Side-chain changes in a minibinder against a DUF386 protein

The target was a DUF386 domain-containing protein from a Kiritimatiellaceae bacterium, and the sequence used may be just one domain of it. The binder was a helical miniprotein of 64 residues.

Target sequence: MVLDQLAHHPLYHSLHSRFAAAFDFLVQPHLDQLESGSHILEQEFLTAIVAREHGRSLREGKLEAHERFIDIQYLISGNESIGWAPSQDLTPTAPYDAERDLIFFNEPPQTTVQLRPGDFTIFWPRDAHLPLVGEGPIHKIILKVSIET

Starting binder sequence: QSKKEIKYYMKQYKIAQKERDKIEAKIAASDDDEENEKLEKEAPKIYFLLFLLKLKLKRLMRQQ

Here is the predicted structure of the unmutated complex.
Amino acid sequence: MVLDQLAHHPLYHSLHSRFAAAFDFLVQPHLDQLESGSHILEQEFLTAIVAREHGRSLREGKLEAHERFIDIQYLISGNESIGWAPSQDLTPTAPYDAERDLIFFNEPPQTTVQLRPGDFTIFWPRDAHLPLVGEGPIHKIILKVSIET
Amino acid sequence: QSKKEIKYYMKQYKIAQKERDKIEAKIAASDDDEENEKLEKEAPKIYFLLFLLKLKLKRLMRQQ
Repeated sequence: MVLDQLAHHPLYHSLHSRFAAAFDFLVQPHLDQLESGSHILEQEFLTAIVAREHGRSLREGKLEAHERFIDIQYLISGNESIGWAPSQDLTPTAPYDAERDLIFFNEPPQTTVQLRPGDFTIFWPRDAHLPLVGEGPIHKIILKVSIET
Repeated sequence: QSKKEIKYYMKQYKIAQKERDKIEAKIAASDDDEENEKLEKEAPKIYFLLFLLKLKLKRLMRQQ
């Protein structure tokens, strides 16, 4: 997994052919004024999800992982922590949901990382994560980047 | 066909840049809170359009 500040995004562009476009989306002016919901940047390969949610306790959520997409999760405002564990150490609660690209796990996170506004994380399929841990409103972007290059 | 698409999207990009410049000029010149609130609602739409047009052009040029 990666945790870093948006200003450092050029360091990560070589990791995937679509990361440059994903980070270019995040640096656009007025990002915080985009409407909630899905914004398709490249059909089937790159989607930005604008989320306005409320924080939850760690116990209210489950670790999740994806098989077909990499997550770039960027915090616009609020206080969010995200639980993390390597997926290989976890036991799925159910078979992979191919329609949603989701697997869930009942184990607690190995660690929790705290984000400040302007921080992002990158989660590969091997990175199980438990998002939206915190109190109050959370405004964030989730970029779904296809593992295909 | 691809050269025609590039020409079309370059034209749309220039139009969108002019609309962005108009909005920015109005924001810079205006002291009216109601007008500025309306302009701030329109600004993200034009910047997102510029992003999409730029991304589309980059993909079309890469296919050349």

The site on the target spanned a helix carrying Ala21, Asp24 and Phe25, a mostly looped stretch from Gln28 to Glu35, and a strand including His39, Leu41 and Glu42. The binder lay across it with its second helix, from Ala43 beside the target's His30 to Arg59 beside the strand. All structures and binding changes described here were computed, and none was observed in an experiment. Every change was made in the binder, each mutant being built on the best design so far.

The first mutant combined A43D, F48G and L55A, and was predicted to bind far more weakly than the starting design. The binder's Ala43 had rested on the target's His30, Phe48 on Phe25, Leu34, His39 and Leu41, and Leu55 on Leu41. No reliable placement was found for the mutant. Stripping away two nonpolar side chains while adding a charge probably cost too much packing, though the effects could not be separated.

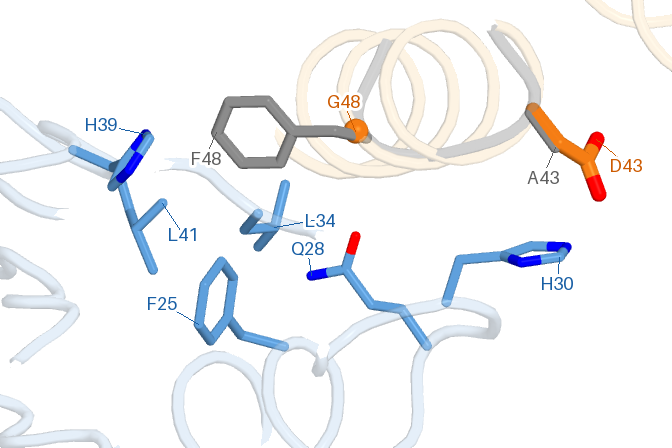
F48G and A43D, laid onto the earlier pose near the target's Phe25, His30, Leu34, His39 and Leu41, with old side chains gray, new ones orange and target residues blue. In every panel, a dashed line is a polar contact in that particular model; the text follows the consensus of the predictions, so the two can differ.

With L52D and R59Y, predicted affinity was much lower, and the binding arrangement was uncertain. The binder's Leu52 had touched the target's Leu41, while Arg59 had hydrogen-bonded to that leucine's backbone and lain against Glu42. An aspartate is costly to bury against a leucine, and tyrosine lacks arginine's positive charge, so either could have contributed.

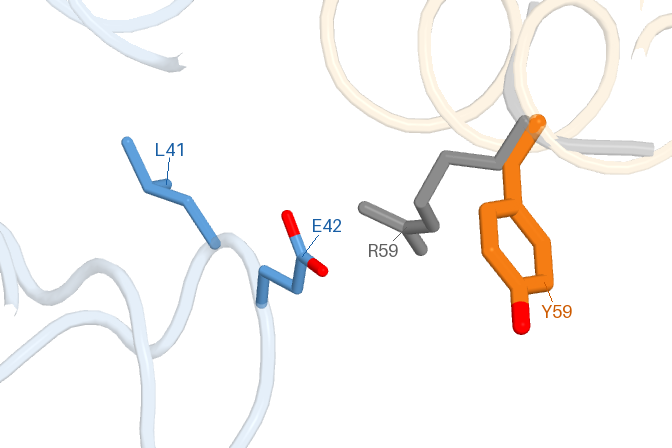
R59Y, laid onto the earlier pose beside the target's Leu41 and Glu42.

F51N alone signalled a large possible loss of affinity. The binder's Phe51, in the second helix, had lain against the target's Asp24, Phe25 and Leu41, and the mutant could not be placed with confidence. A small polar amide was presumably a poor match for this largely nonpolar patch, where it would give up water without finding good hydrogen-bond partners.

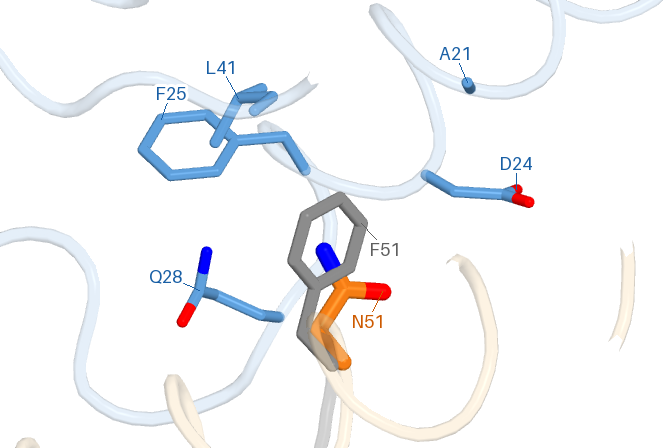
F51N, laid onto the earlier pose among the target's Ala21, Asp24, Phe25, Gln28 and Leu41.

The mutant with E40T, L55I and R59E fell far short of the starting design in modelled binding, and gave no trustworthy complex. The binder's Glu40 had only grazed the target's Gln33. The other changes altered the side-chain shape next to the target's Leu41 and put a negative charge near its Glu42, both plausible sources of the loss.

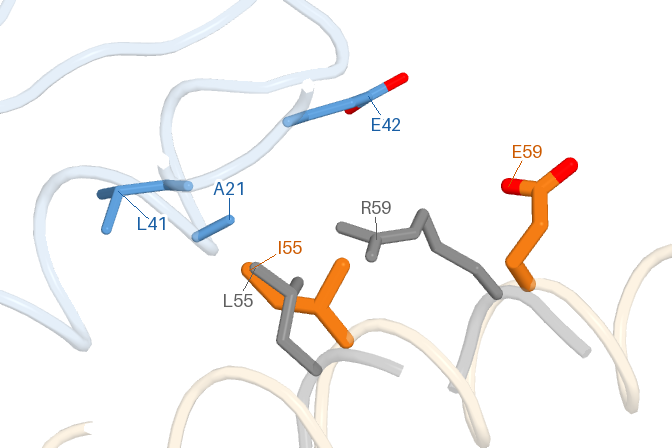
L55I and R59E with the target's Ala21, Leu41 and Glu42.

For E40Q with L52V, predicted affinity was much higher, and this became the best design so far. The binder's Gln40 still only brushed the target's Gln33, and Val52 kept the contact with Leu41. Elsewhere, the binder's Pro44 reached Leu34 and its Phe51 reached Ala21 and Gln28, while its Phe48 left Leu34 and its Lys58 lost a salt bridge to Asp24. The helix seemed to have settled differently, perhaps through the smaller valine, but neither change was tested alone.

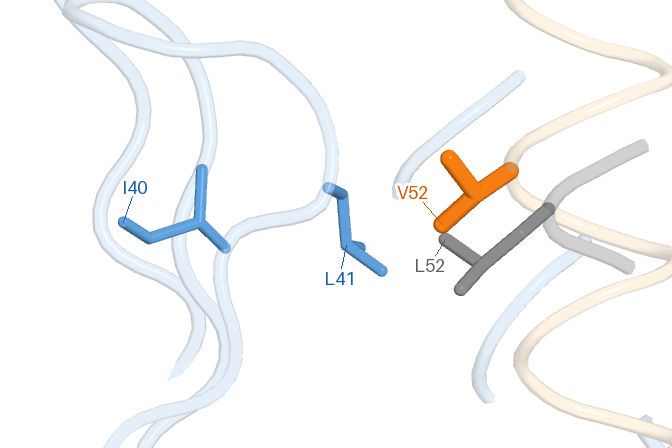
L52V with the target's Ile40 and Leu41.

L55I by itself pointed to a large drop in predicted affinity. The binder's Leu55 had by now been touching the target's Ala21 and Leu41, whereas isoleucine touched Leu41 and Glu42. The two side chains are the same size, but isoleucine branches closer to the backbone. Shape therefore seemed to matter here beyond simple hydrophobicity.

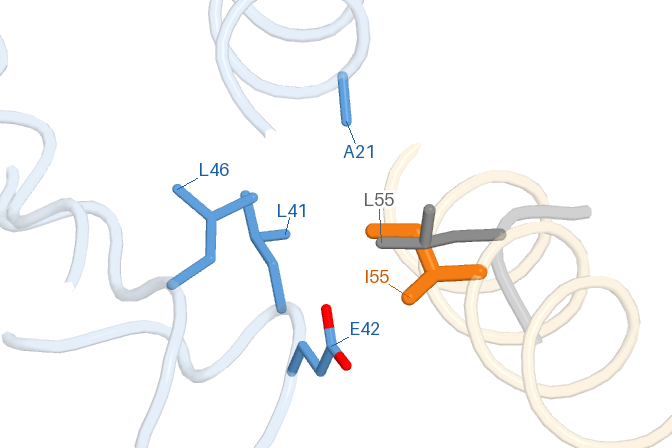
L55I with the target's Ala21, Leu41, Glu42 and Leu46.

The F51Y and R59H mutant was predicted to bind far less well than the best design so far, with no dependable pose. Tyrosine added a hydroxyl to the ring lying by the target's Ala21 and Phe25. Histidine, shorter and mostly neutral, replaced an arginine that had formed a salt bridge with the target's Glu42, though close to the like charge of its Arg18. This pair alone could not show which change mattered.

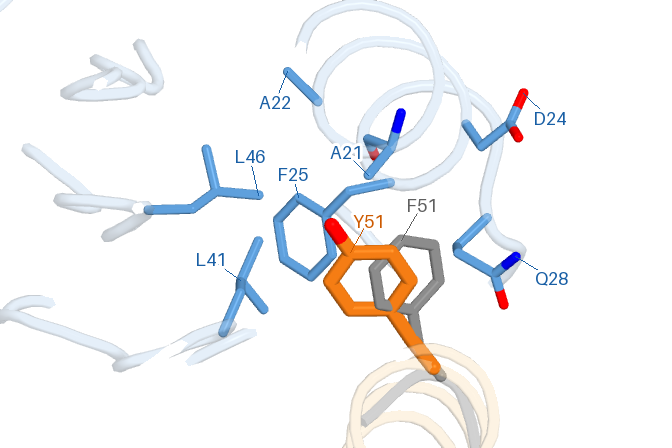
F51Y, laid onto the earlier pose among the target's Ala21, Asp24, Phe25, Gln28 and Leu41.

With P44R, F48N and L55W together, computed affinity was much lower, and the binder's position was unresolved. Its Pro44 had sat against the target's His30, Gln33 and Leu34, its Phe48 against Phe25, His39 and Leu41, and its Leu55 against Ala21 and Leu41. Arginine and tryptophan may have crowded their neighbours, while asparagine removed a broad nonpolar surface.

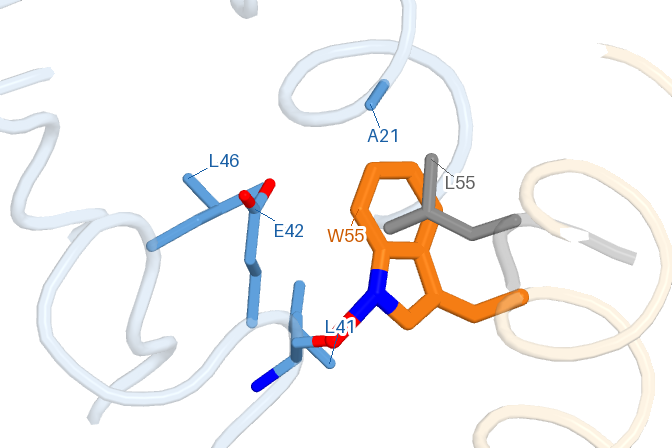
L55W with the target's Ala21, Leu41, Glu42 and Leu46.

F51Y, V52N and L55Y together raised the prospect of a large affinity loss, again without a credible complex. All of the replaced binder residues had touched the target's Leu41. Surrounding that leucine with hydroxyls and an amide, and adding bulk at position 55, probably disrupted the nonpolar cluster.

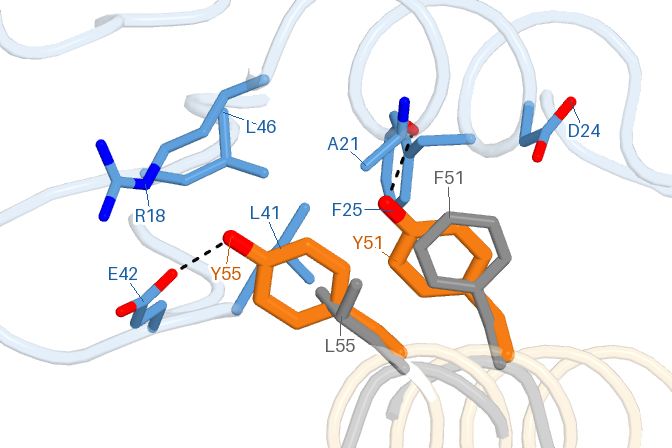
F51Y and L55Y with the target's Arg18, Ala21, Phe25, Leu41 and Glu42.

The F51L and R59K mutant roughly matched the best design so far in predicted binding, and was not kept. The binder's Leu51 retained the target's Asp24, Phe25 and Leu41 but not Ala21 or Gln28, and Lys59 scarcely reached Glu42. Meanwhile the binder's Tyr47 picked up Gln28, and its Lys54 formed a salt bridge with Asp24. These contacts may have offset the losses, and neither an aromatic ring at 51 nor the salt bridge from 59 appeared essential.

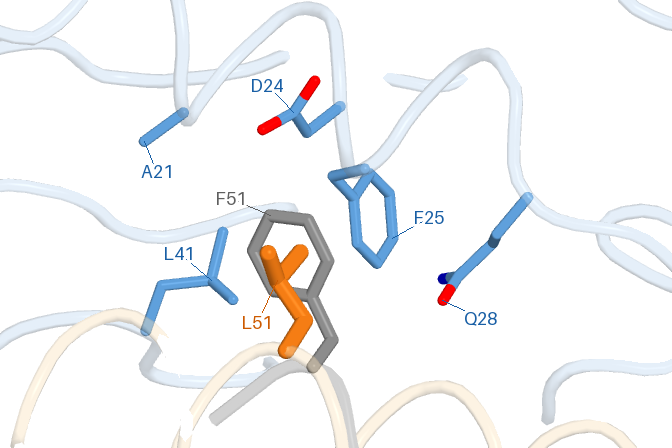
F51L with the target's Ala21, Asp24, Phe25, Gln28 and Leu41.

For E24Q with F48Q, predicted affinity was far lower, and no convincing pose emerged. The binder's Glu24, in its first helix, had hydrogen-bonded to the target's His30, and glutamine removed its charge. The other change put a polar amide where Phe48 had met the target's Phe25, His39 and Leu41. Either could have weakened the interface.

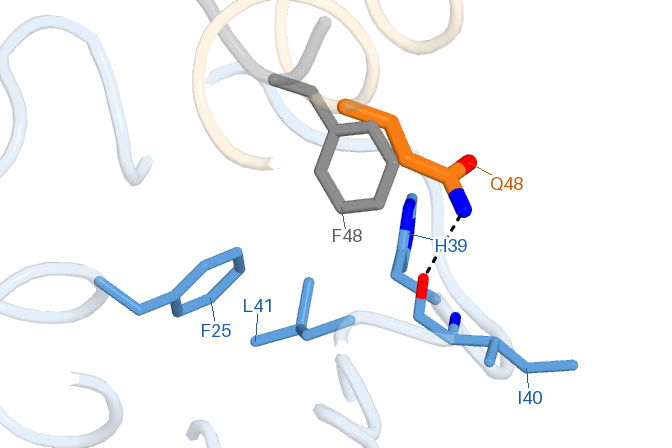
F48Q with the target's Phe25, His39, Ile40 and Leu41.

Y9H, D32N and F48L together indicated a possible gain in affinity, and were carried forward. Binder positions 9, in the first helix, and 32, in a loop, made no lasting contact with the target before or after. Leu48 kept the target's His39 but lost Phe25 and Leu41, so the contacts did not explain the gain. Leucine did preserve the position's nonpolar character, but it could not be credited on its own.

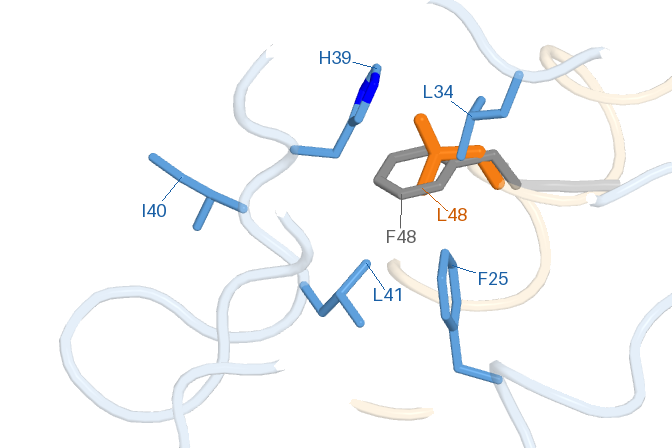
F48L with the target's Phe25, Leu34, His39, Ile40 and Leu41.

The Y47M mutant was predicted to bind about as well as the best design so far, which stayed in place. The binder's Tyr47 had lain on the target's Pro29 and His30, while the flexible methionine turned to Phe25, Gln28 and Leu34. The binder's Leu48 gained Phe25 and its Leu55 gained Ala21, but its Phe51 left Ala21 and its Gln40 lost a hydrogen bond to His30. The exchange apparently came out even.

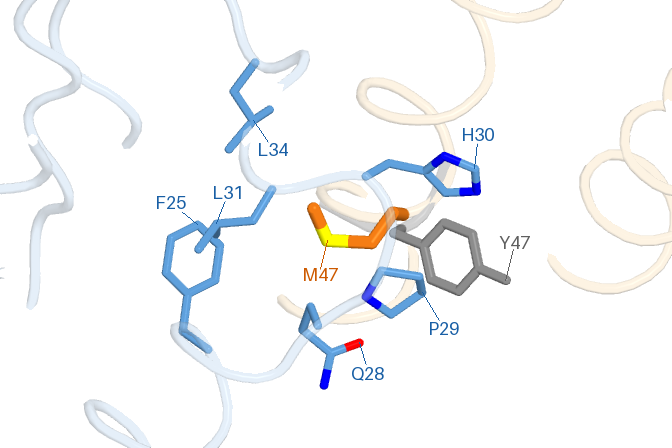
Y47M with the target's Phe25, Gln28, Pro29, His30 and Leu34.

With P44A, modelled affinity was higher, and the change was kept. Alanine touched the same target residues as proline had: His30, Gln33 and Leu34. The binder's Gln40 traded its hydrogen bond to His30 for packing against His30 and Gln33, and its Lys41 also reached Gln33. Proline lacks the backbone NH that helices use, so alanine may have let this part of the helix sit more comfortably against the target.

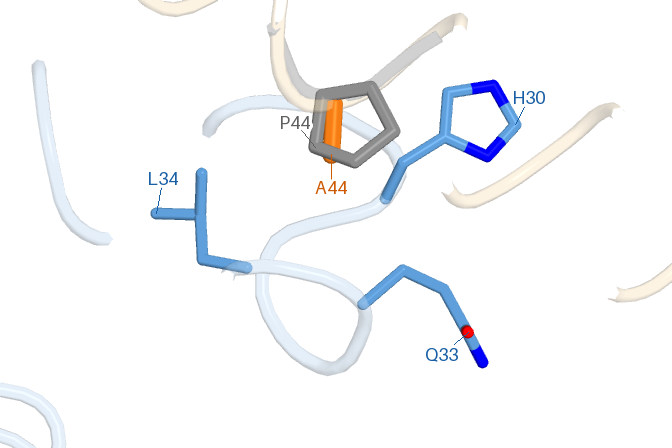
P44A with the target's His30, Gln33 and Leu34.

A43H with K45H warned of a large possible fall in affinity. The binder's His43 made a new hydrogen bond to the target's His30, but its Glu24 and Gln40 lost their hold on that residue, and its Lys41 left Gln33. His45 merely touched the target's Glu35, where lysine had made a salt bridge. Gains farther along, including a salt bridge from the binder's Arg59 to Glu42, evidently did not compensate.

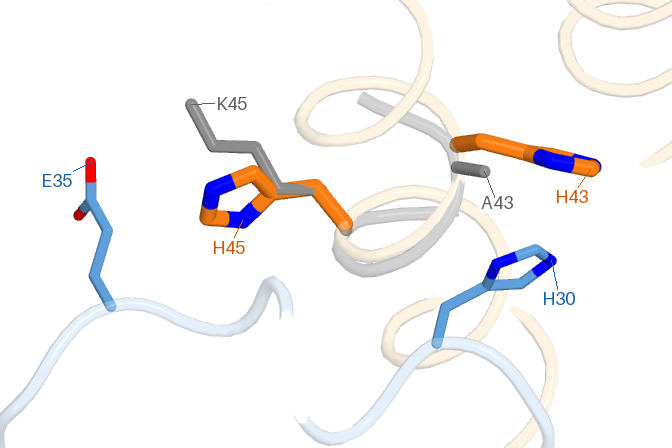
A43H and K45H with the target's His30 and Glu35.

The Q40E and F51Y mutant ran level with the best design so far in computed binding, and was set aside. The binder's Glu40 touched the target's His30 and Gln33 just as glutamine had. Tyr51 kept Asp24, Phe25, Gln28 and Leu41, and hydrogen-bonded to the backbone of Ala21. Tyrosine could thus be accommodated here, which suggested that its companion changes, or the different background, lay behind the earlier losses.

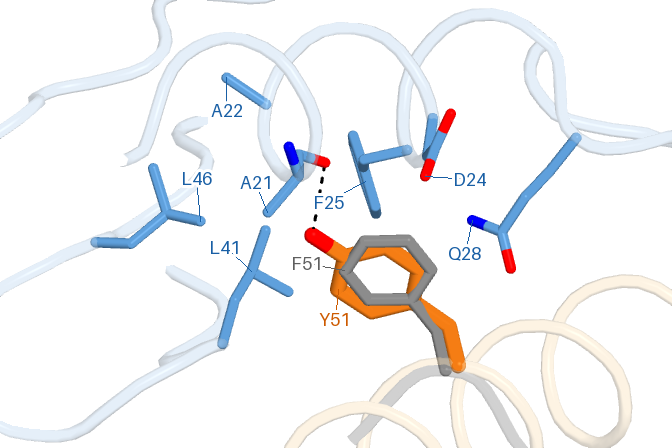
F51Y with the target's Ala21, Asp24, Phe25, Gln28 and Leu41.

For A43S, predicted affinity was similar, and alanine was retained. Serine rested on the target's His30 as alanine had. Being only a hydroxyl larger, it presumably fitted the same space without displacing its neighbours.

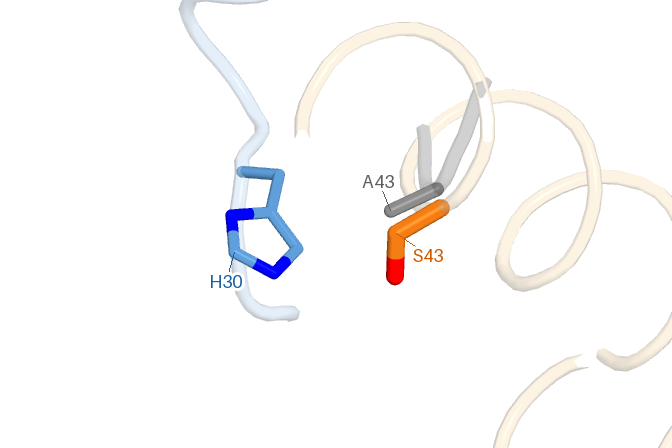
A43S with the target's His30.

F51G suggested a plain loss of predicted affinity. Glycine made no persistent contact where the binder's Phe51 had met the target's Ala21, Asp24, Phe25, Gln28 and Leu41. Its neighbours partly filled in, with Tyr47 reaching Gln28, Leu48 moving from Leu34 to Phe25, and Leu55 reaching Ala21. The drop was milder than with asparagine, perhaps because a gap costs less than a buried amide, although the two were made in different designs.

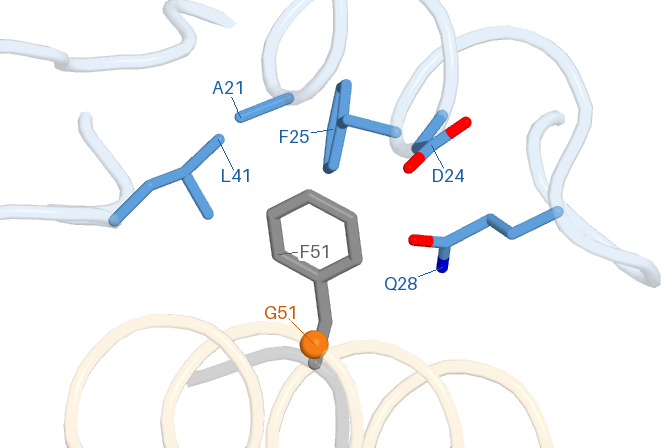
F51G with the target's Ala21, Asp24, Phe25, Gln28 and Leu41.

The A43H and F51Y mutant was predicted to bind much more weakly than the best design so far. The binder's Tyr51 again hydrogen-bonded to the backbone of the target's Ala21, and His43 to His30. Once more the binder's Glu24 and Gln40 lost His30, and its Lys41 lost Gln33. Since tyrosine had been tolerated in this background alongside Q40E, and the same contacts vanished in both A43H mutants, crowding by the histidine was the likelier cause.

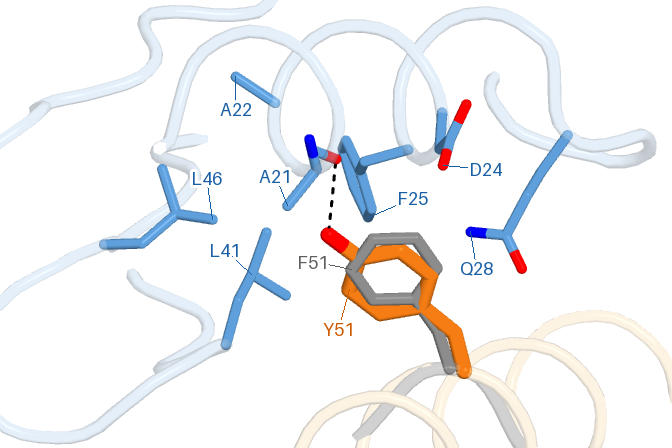
F51Y with the target's Ala21, Asp24, Phe25, Gln28 and Leu41.

The best design overall carried Y9H, D32N, E40Q, P44A, F48L and L52V. Its interface was modelled with confidence, and it was predicted to bind far better than the starting design.

Final binder sequence: QSKKEIKYHMKQYKIAQKERDKIEAKIAASDNDEENEKLQKEAAKIYLLLFVLKLKLKRLMRQQ

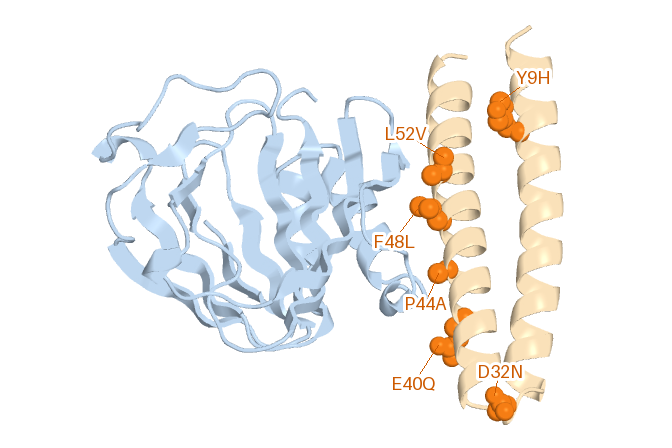
The whole final complex, with the target pale blue, the binder pale orange and the side chains that differ from the start as orange spheres.

The predictions favored a nonpolar helix face over the target's Ala21, Phe25, Leu34 and Leu41, carried by binder positions 48, 51, 52 and 55. Position 51 suited phenylalanine, with leucine or tyrosine tolerated in combination with other changes, but not asparagine or glycine. Position 55 favored leucine, even over isoleucine. Leucine at 48 and valine at 52 arrived in improved mutants, whereas every mutant with a polar side chain at either position fared far worse, always alongside other changes.

Around the target's His30 and Gln33, the predictions favored small side chains: alanine or serine at binder position 43 and alanine at 44, with tyrosine or methionine at 47. The best design also kept Glu24 hydrogen-bonded to the target's His30 and Lys45 paired with its Glu35, while position 59 held up only in designs with arginine or lysine, though none of these was tested alone. The predictions argued against burying an amide or a charge in the nonpolar patch, changing the shape of Leu55, or adding bulk at position 43, even when that bulk brought a new hydrogen bond.